How does a small helical protein hold on to a stretch of β-strands where greasy side chains alternate with small hydroxyls and histidines? It has to cover the hydrocarbon without leaving polar groups buried and unpartnered. That is the problem posed by this site on a flavin oxidoreductase from Alphaproteobacteria.

Here is the target: MRQVAATVTVVTTEGASGRVGATVSAFTSLSADPPSVLVCLRADSRIARAVVENGVFCVNILPEDAVEVARAFSGPSPADPADRFAGLAIAPGRHGPRLPRATAFACTLTGHMLHATHAICIGTVEGLTVAGARPLTYLRGAYHRLHPHEG

And here is the starting minibinder, 90 residues long: MSILEKREEILDRLFEEFRKEVPEEDRENYELAKAVFEVVIIYADNRGVDLEEAIERALEFFEEEEGFSEELLEILKRIAKRFLEEVKKQ

In silico complex, binder last:
Amino acid sequence: MRQVAATVTVVTTEGASGRVGATVSAFTSLSADPPSVLVCLRADSRIARAVVENGVFCVNILPEDAVEVARAFSGPSPADPADRFAGLAIAPGRHGPRLPRATAFACTLTGHMLHATHAICIGTVEGLTVAGARPLTYLRGAYHRLHPHEG
Amino acid sequence: MSILEKREEILDRLFEEFRKEVPEEDRENYELAKAVFEVVIIYADNRGVDLEEAIERALEFFEEEEGFSEELLEILKRIAKRFLEEVKKQ
Repeated sequence: MRQVAATVTVVTTEGASGRVGATVSAFTSLSADPPSVLVCLRADSRIARAVVENGVFCVNILPEDAVEVARAFSGPSPADPADRFAGLAIAPGRHGPRLPRATAFACTLTGHMLHATHAICIGTVEGLTVAGARPLTYLRGAYHRLHPHEG
Repeated sequence: MSILEKREEILDRLFEEFRKEVPEEDRENYELAKAVFEVVIIYADNRGVDLEEAIERALEFFEEEEGFSEELLEILKRIAKRFLEEVKKQ
């Protein structure tokens, strides 16, 4: 029974390959000491190549009212990857841009493997921005918080 | 043989042992799970991260991933338990 709701996150990075971001549905805090996170990115995606090339990334846990942001960072990458950031009040940083009102883990890429389907990425957390809002969650193919009744 | 090499051998053997139990539709995710455990084992060795904690957190990651069936998750949990038991005997 696959009943665990996942927090909705957007992985962002910036460097020589520009500003890139993509929504992911799975993220875990791999270790508290050193503080470390695990994400998997599709191997053929622009975000996977950019994270590996830039060597840094942010994990942005979206606030519960940010379904439009989650959708903007989902699906095939636009021709100009920076278009996904248009209109957002991002905060720049050495580990990539932070999205507004997100809890953000600023990471150095310290472990990775390119697998046939995914880039498996482990980041050591260098900084943390904590948001006060409850997180957006994803369960059974739907974002939760937008519908008054279970759909 | 180094501690890391011994752990990698244990992991390889366990994933081979359980392969026949894996439904055909889960085979791609089974191999992804093996790759994740490989990265975690190497990372734990390189950074001094507690191996048992890191393996347990990787299982939580698989539970969140939509494509991992309950059947596959149960197999992965059994592998993780066996792996950690065998590592402790090293």

The structures are computed, and the effect of each swap is inferred from those models, so nothing here is measured.

At the start, the binder's second helix lies along the target's His115, Ile120 and Ile122, while its third helix crosses the target strand from Ala26 to Leu30. Each variant is built on the current lead and compared with it.

We begin with R47L, and the binder bearing it is predicted to stick far worse than the starting design. The binder's Arg47, on helix 2, rests against the target's Thr110. With leucine, the model finds no convincing placement for the binder. Perhaps this spot needs arginine's reach or its polar tip.

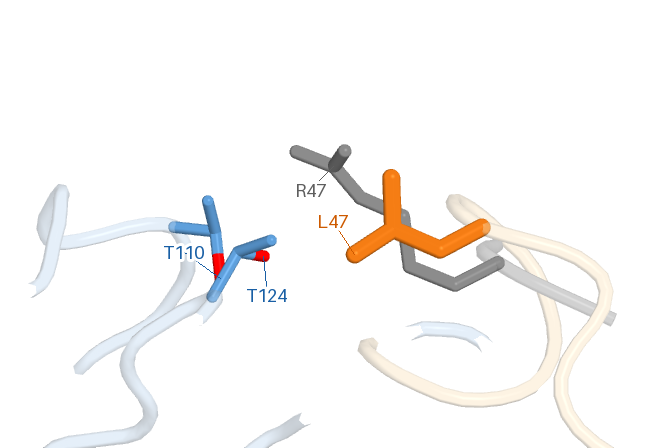
R47L beside the target's Thr110 and Thr124, with the old side chain gray, the new one orange and target residues blue. These views use one predicted model apiece and draw its polar contacts as dashes; the description keeps to bonds found in a majority of the models.

Next come R47H, A58R and E60V, which my guess says weaken binding greatly. Arg47 is shortened again, while on helix 3 the binder's Ala58 and Glu60 had only grazed the target's Leu30 and Thr28. No reliable complex emerges, and the blame cannot be divided.

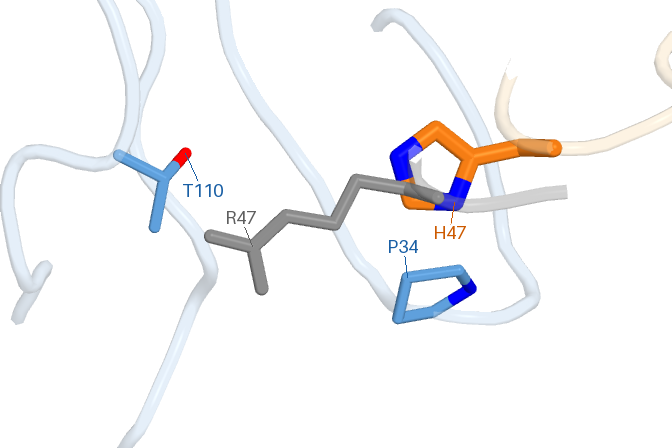
R47H with the target's Pro34 and Thr110.

In the variant with E31S, V40L and R47T, the modelled interaction is much weakened. The binder's Ser31 gains a hydrogen bond to the target's His115, and its Leu40 meets the target's Leu30. But Thr47 gives up the target's Thr110 and merely brushes Pro34, while the binder's Tyr43 loses Leu30. Replacing Arg47 is a plausible cause, given the earlier variants.

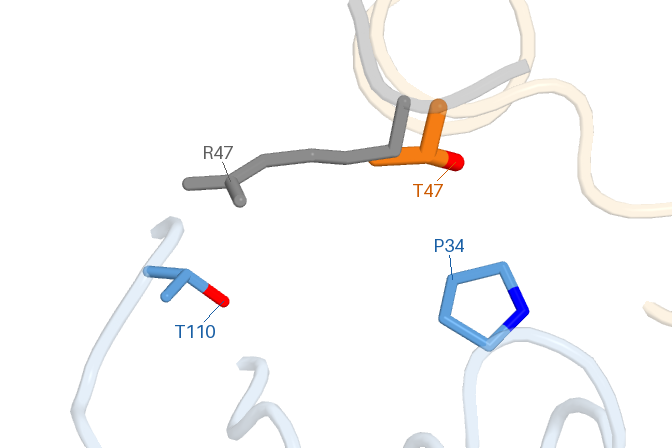
R47T with the target's Pro34 and Thr110.

With Y43H, E53D and E64W, the predicted association deteriorates. The binder's Tyr43 hydrogen-bonds to the target's Ser36 and Thr124. Histidine keeps the Ser36 bond but loses Thr124 and the contact with Thr110, perhaps because it is shorter. On helix 3, Asp53 remains marginal, and Trp64 settles against the target's Val4, Ala5 and Ala6 without rescuing the combination.

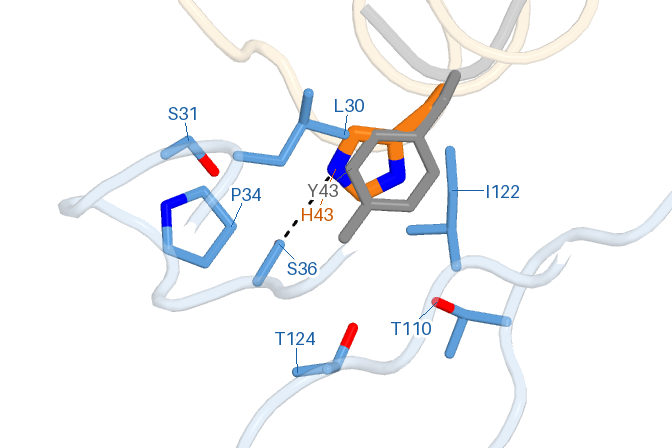
Y43H among the target's Leu30, Ser31, Pro34, Ser36, Thr110, Ile122 and Thr124.

The binder bearing E28A, A35V and E66I is expected to hold much less well. Its Glu28 had touched the target's Thr117, its Ala35 sat against His115, and its loop residue Glu66 was peripheral. A branched valine might crowd His115, but without a dependable model that remains speculation.

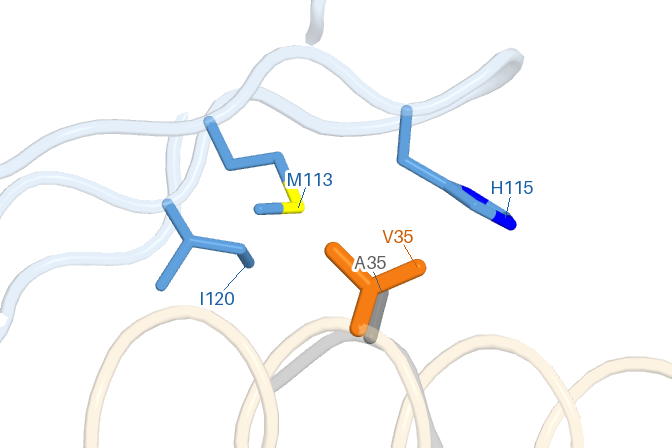
A35V near the target's Met113, His115 and Ile120.

Now A54G, which I expect from the model to weaken binding sharply. The methyl of the binder's Ala54 leans on the target's Leu30, and glycine hardly reaches it. Glycine also tends to loosen helices, so both packing and the stability of helix 3 may suffer.

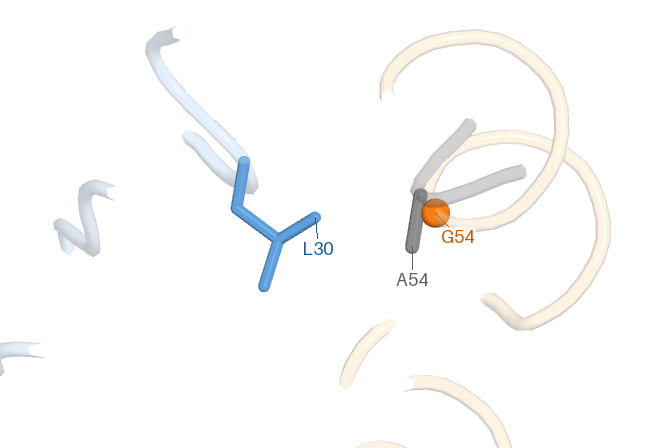
A54G next to the target's Leu30.

In the variant with L32I, E60P and F61R, the computed interaction is greatly weakened. The binder's Leu32 had nestled among the target's His115, His118 and Ile120, and its Phe61 covered a patch including Phe27, Leu38 and Cys40. The complex is now uncertain. A charge on that greasy patch, a proline inside helix 3 and altered branching at 32 are all suspects.

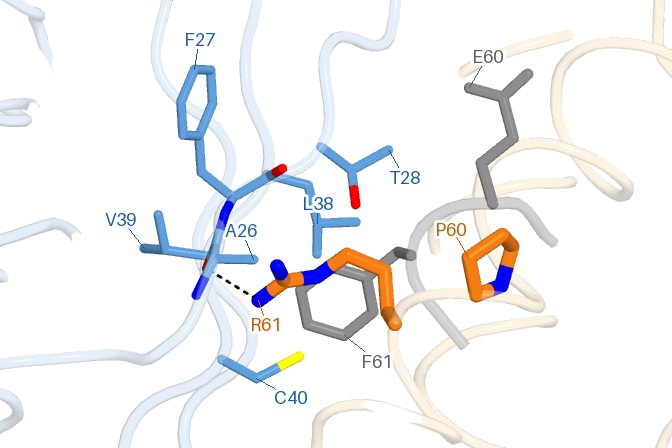
F61R and E60P by the target's Ala26, Phe27, Thr28, Leu38, Val39 and Cys40.

With L32V, Y43K and E65I, the predicted association falls off steeply, and no trustworthy arrangement appears. Valine shortens the binder's Leu32, lysine replaces the ring and hydroxyl of Tyr43, and isoleucine replaces a loop glutamate touching the target's Ala26. Lysine seems ill suited to lie between the target's Leu30 and Ile122, though it is not tested alone.

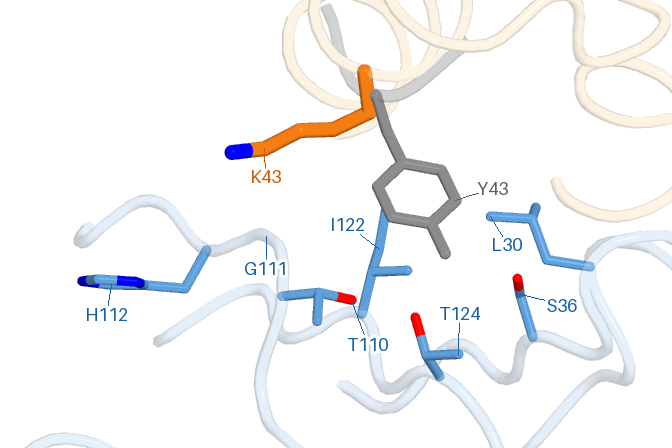
Y43K, laid onto the earlier design's pose, with the target's Leu30, Ser36, Thr110, Ile122 and Thr124.

The binder bearing E38V, A54S and F68W is predicted to stick far worse. Its Glu38 and Phe68 had only skimmed the target's Met113 and Arg2, while serine puts a hydroxyl where Ala54 met the target's Leu30. That could be costly, but the model offers no firm contacts to check.

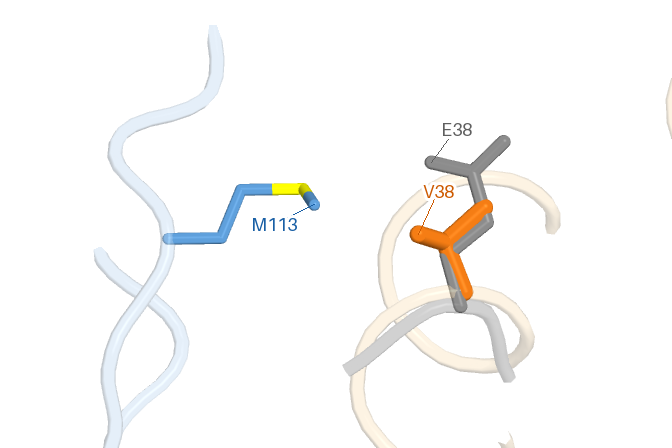
E38V beside the target's Met113.

What about E31S alone? My guess from the model is that it strengthens binding. On helix 2, the binder's Glu31 scarcely met the target's His115, whereas serine hydrogen-bonds to it, and the binder's Val39 gains the target's His112. A short hydroxyl seems to fit this distance better than a long carboxylate. This becomes the current lead, and it suggests the earlier trouble lay with V40L, R47T or the combination.

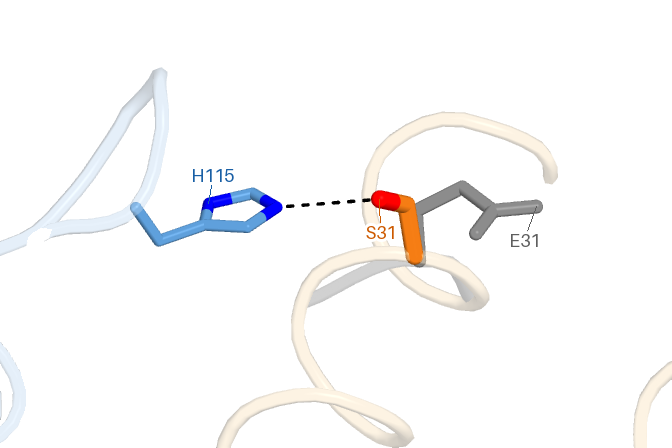
E31S with the target's His115.

In the E65M variant, the predicted interaction is strengthened. The binder's Glu65, in the loop after helix 3, makes only glancing contact with the target's Ser25 and Ala26 in the current lead. Methionine lies against Ala26 and reaches His118, probably helped by being flexible and uncharged. We carry it forward with E31S.

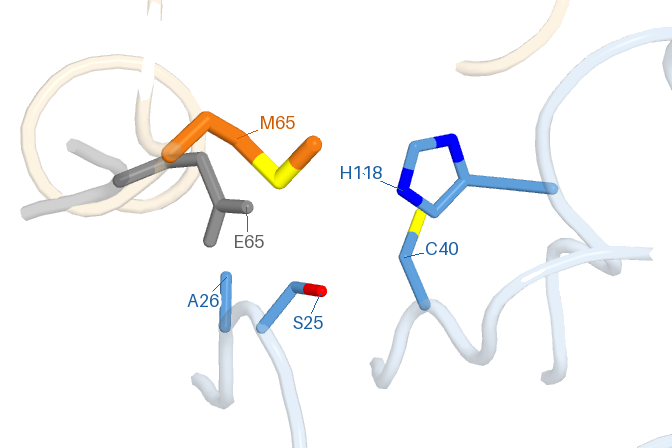
E65M among the target's Ser25, Ala26, Cys40 and His118.

With E38I, R57F and K77D, the computed association deteriorates badly. The binder's Ile38 does engage the target's Met113, and position 77 stays off the interface. But where Arg57 on helix 3 spanned the target's Ser29 and Leu30, phenylalanine keeps only Leu30. Helix 2 loses contacts too, including Tyr43's hydrogen bond to the target's Thr124.

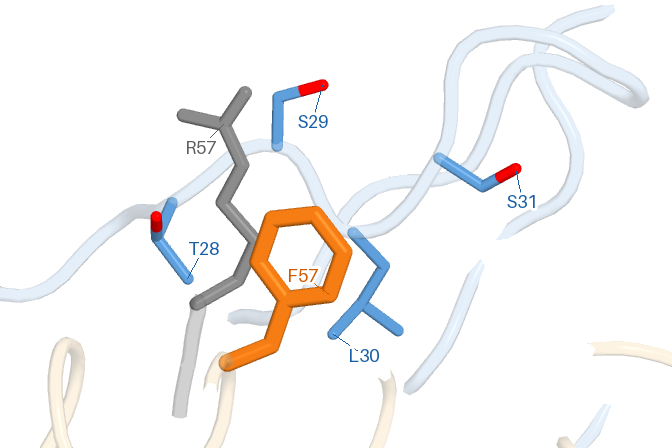
R57F by the target's Thr28, Ser29, Leu30 and Ser31.

The binder bearing E60D is predicted to stick about as well as the current lead. Its Glu60 has no consistent partner, and aspartate just grazes the target's Thr28. The charge is kept and little else changes, so the lead retains glutamate.

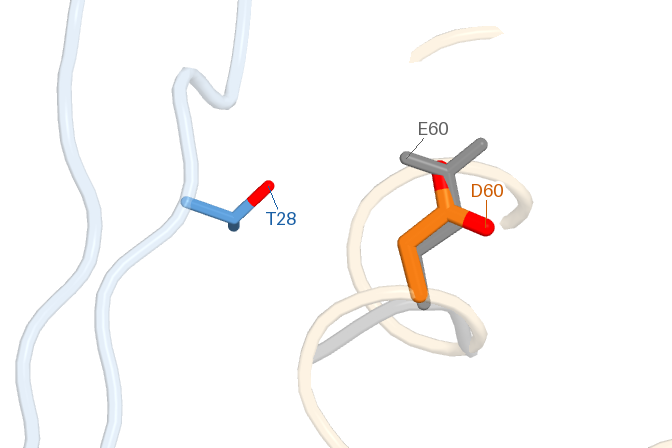
E60D near the target's Thr28.

For A35W, V36F and R57N, my expectation is much weaker binding. The binder's Ala35 lies near the target's Met113 and His115, and its Val36 touches Ile120. Two aromatic rings may overfill that space, while asparagine lacks Arg57's reach. With no credible complex, we cannot separate these effects.

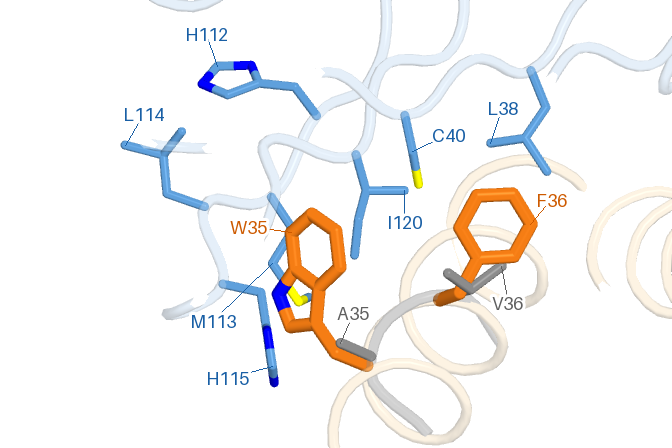
A35W and V36F, laid onto the earlier design's pose, with the target's Leu38, Cys40, Met113, His115 and Ile120.

In the R57L variant, the modelled interaction is far weaker. Like phenylalanine, leucine keeps the target's Leu30 and drops Ser29. The same helix 2 contacts vanish: the binder's Val39 with the target's His112, Val40 with Leu30, and Tyr43 with Thr124. This time a single swap is responsible, suggesting that arginine's long, polar-tipped chain helps seat both helices.

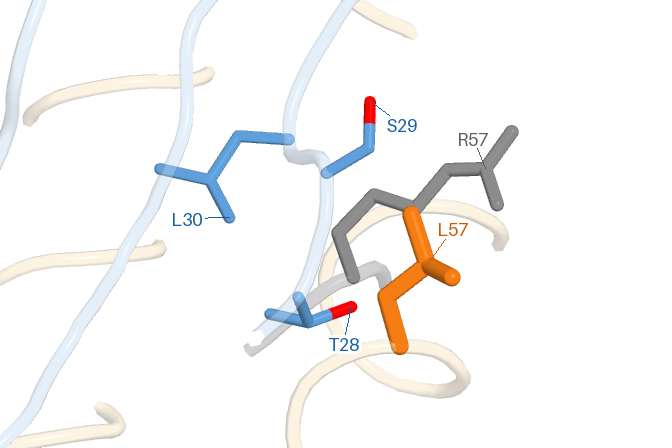
R57L with the target's Thr28, Ser29 and Leu30.

With N46K, F61A and E64Q, the predicted association improves. The binder's position 46 stays clear of the target. Ala61 surrenders phenylalanine's broad patch and keeps only the target's Thr28, but Gln64, where glutamate was marginal, meets the target's Ala6 and Ala26 and hydrogen-bonds to the backbone of Phe27. The binder's Glu60 and the backbone of Arg57 now bond to Thr28, and Met65 reaches the target's Cys40, although Val40 of the binder loses Leu30.

Removing the ring may let helix 3 settle against the strand, but no swap can take sole credit. All three enter the current lead.

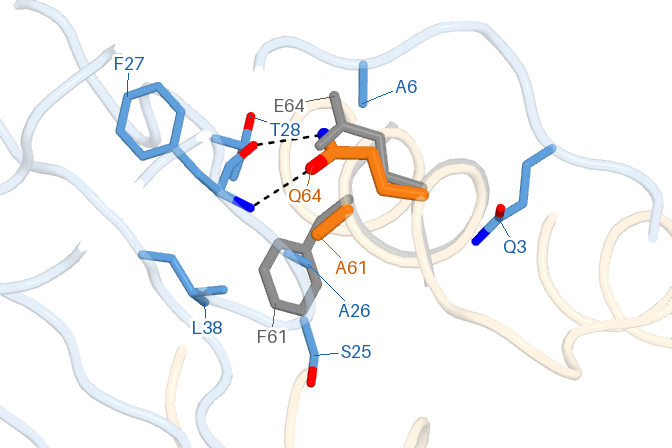
F61A and E64Q with the target's Ala6, Ala26, Phe27, Thr28 and Leu38.

The binder bearing Y43L is expected to stick far worse. Leucine retains the target's Ile122 but loses Leu30 and the hydrogen bonds to Ser36 and Thr124. The binder's neighboring Glu38 and Val39 shed contacts as well. Hydrocarbon alone seems insufficient here, which fits the results with histidine and lysine if both ring and hydroxyl matter.

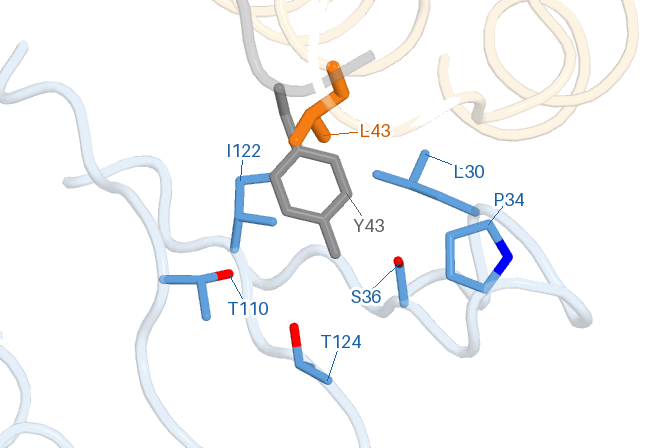
Y43L among the target's Leu30, Pro34, Ser36, Thr110, Ile122 and Thr124.

The best design overall therefore carries E31S, N46K, F61A, E64Q and E65M. It is predicted to bind far better than the start, with a confidently modelled interface.

Its sequence is: MSILEKREEILDRLFEEFRKEVPEEDRENYSLAKAVFEVVIIYADKRGVDLEEAIERALEAFEQMEGFSEELLEILKRIAKRFLEEVKKQ

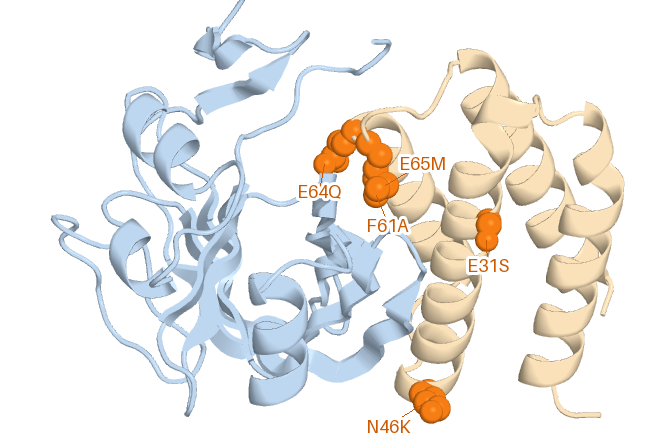
The final complex, with the target pale blue, the binder pale orange and the side chains that differ from the start as orange spheres.

So what does this target want? The predictions favor tyrosine at binder position 43, covering the target's Leu30 and Ile122 while bonding to Ser36 and Thr124. They favor arginine at 47 and 57, and alanine at 54 against Leu30. Serine suits position 31, beside the target's His115, and methionine suits 65, by Ala26 and His118. The binder's Leu32, Ala35, Val36 and Val39 supply the nonpolar face of helix 2, though none is tested alone. Alanine at 61 and glutamine at 64 are favored as part of a combination that adds hydrogen bonds along the target's strand.

The predictions argue against trading Tyr43, Arg47 or Arg57 for plain hydrocarbon, against glycine at 54 and, less certainly, against bulk at 35 and 36. They favor close-fitting side chains that cover the greasy patches and give the nearby polar groups a partner.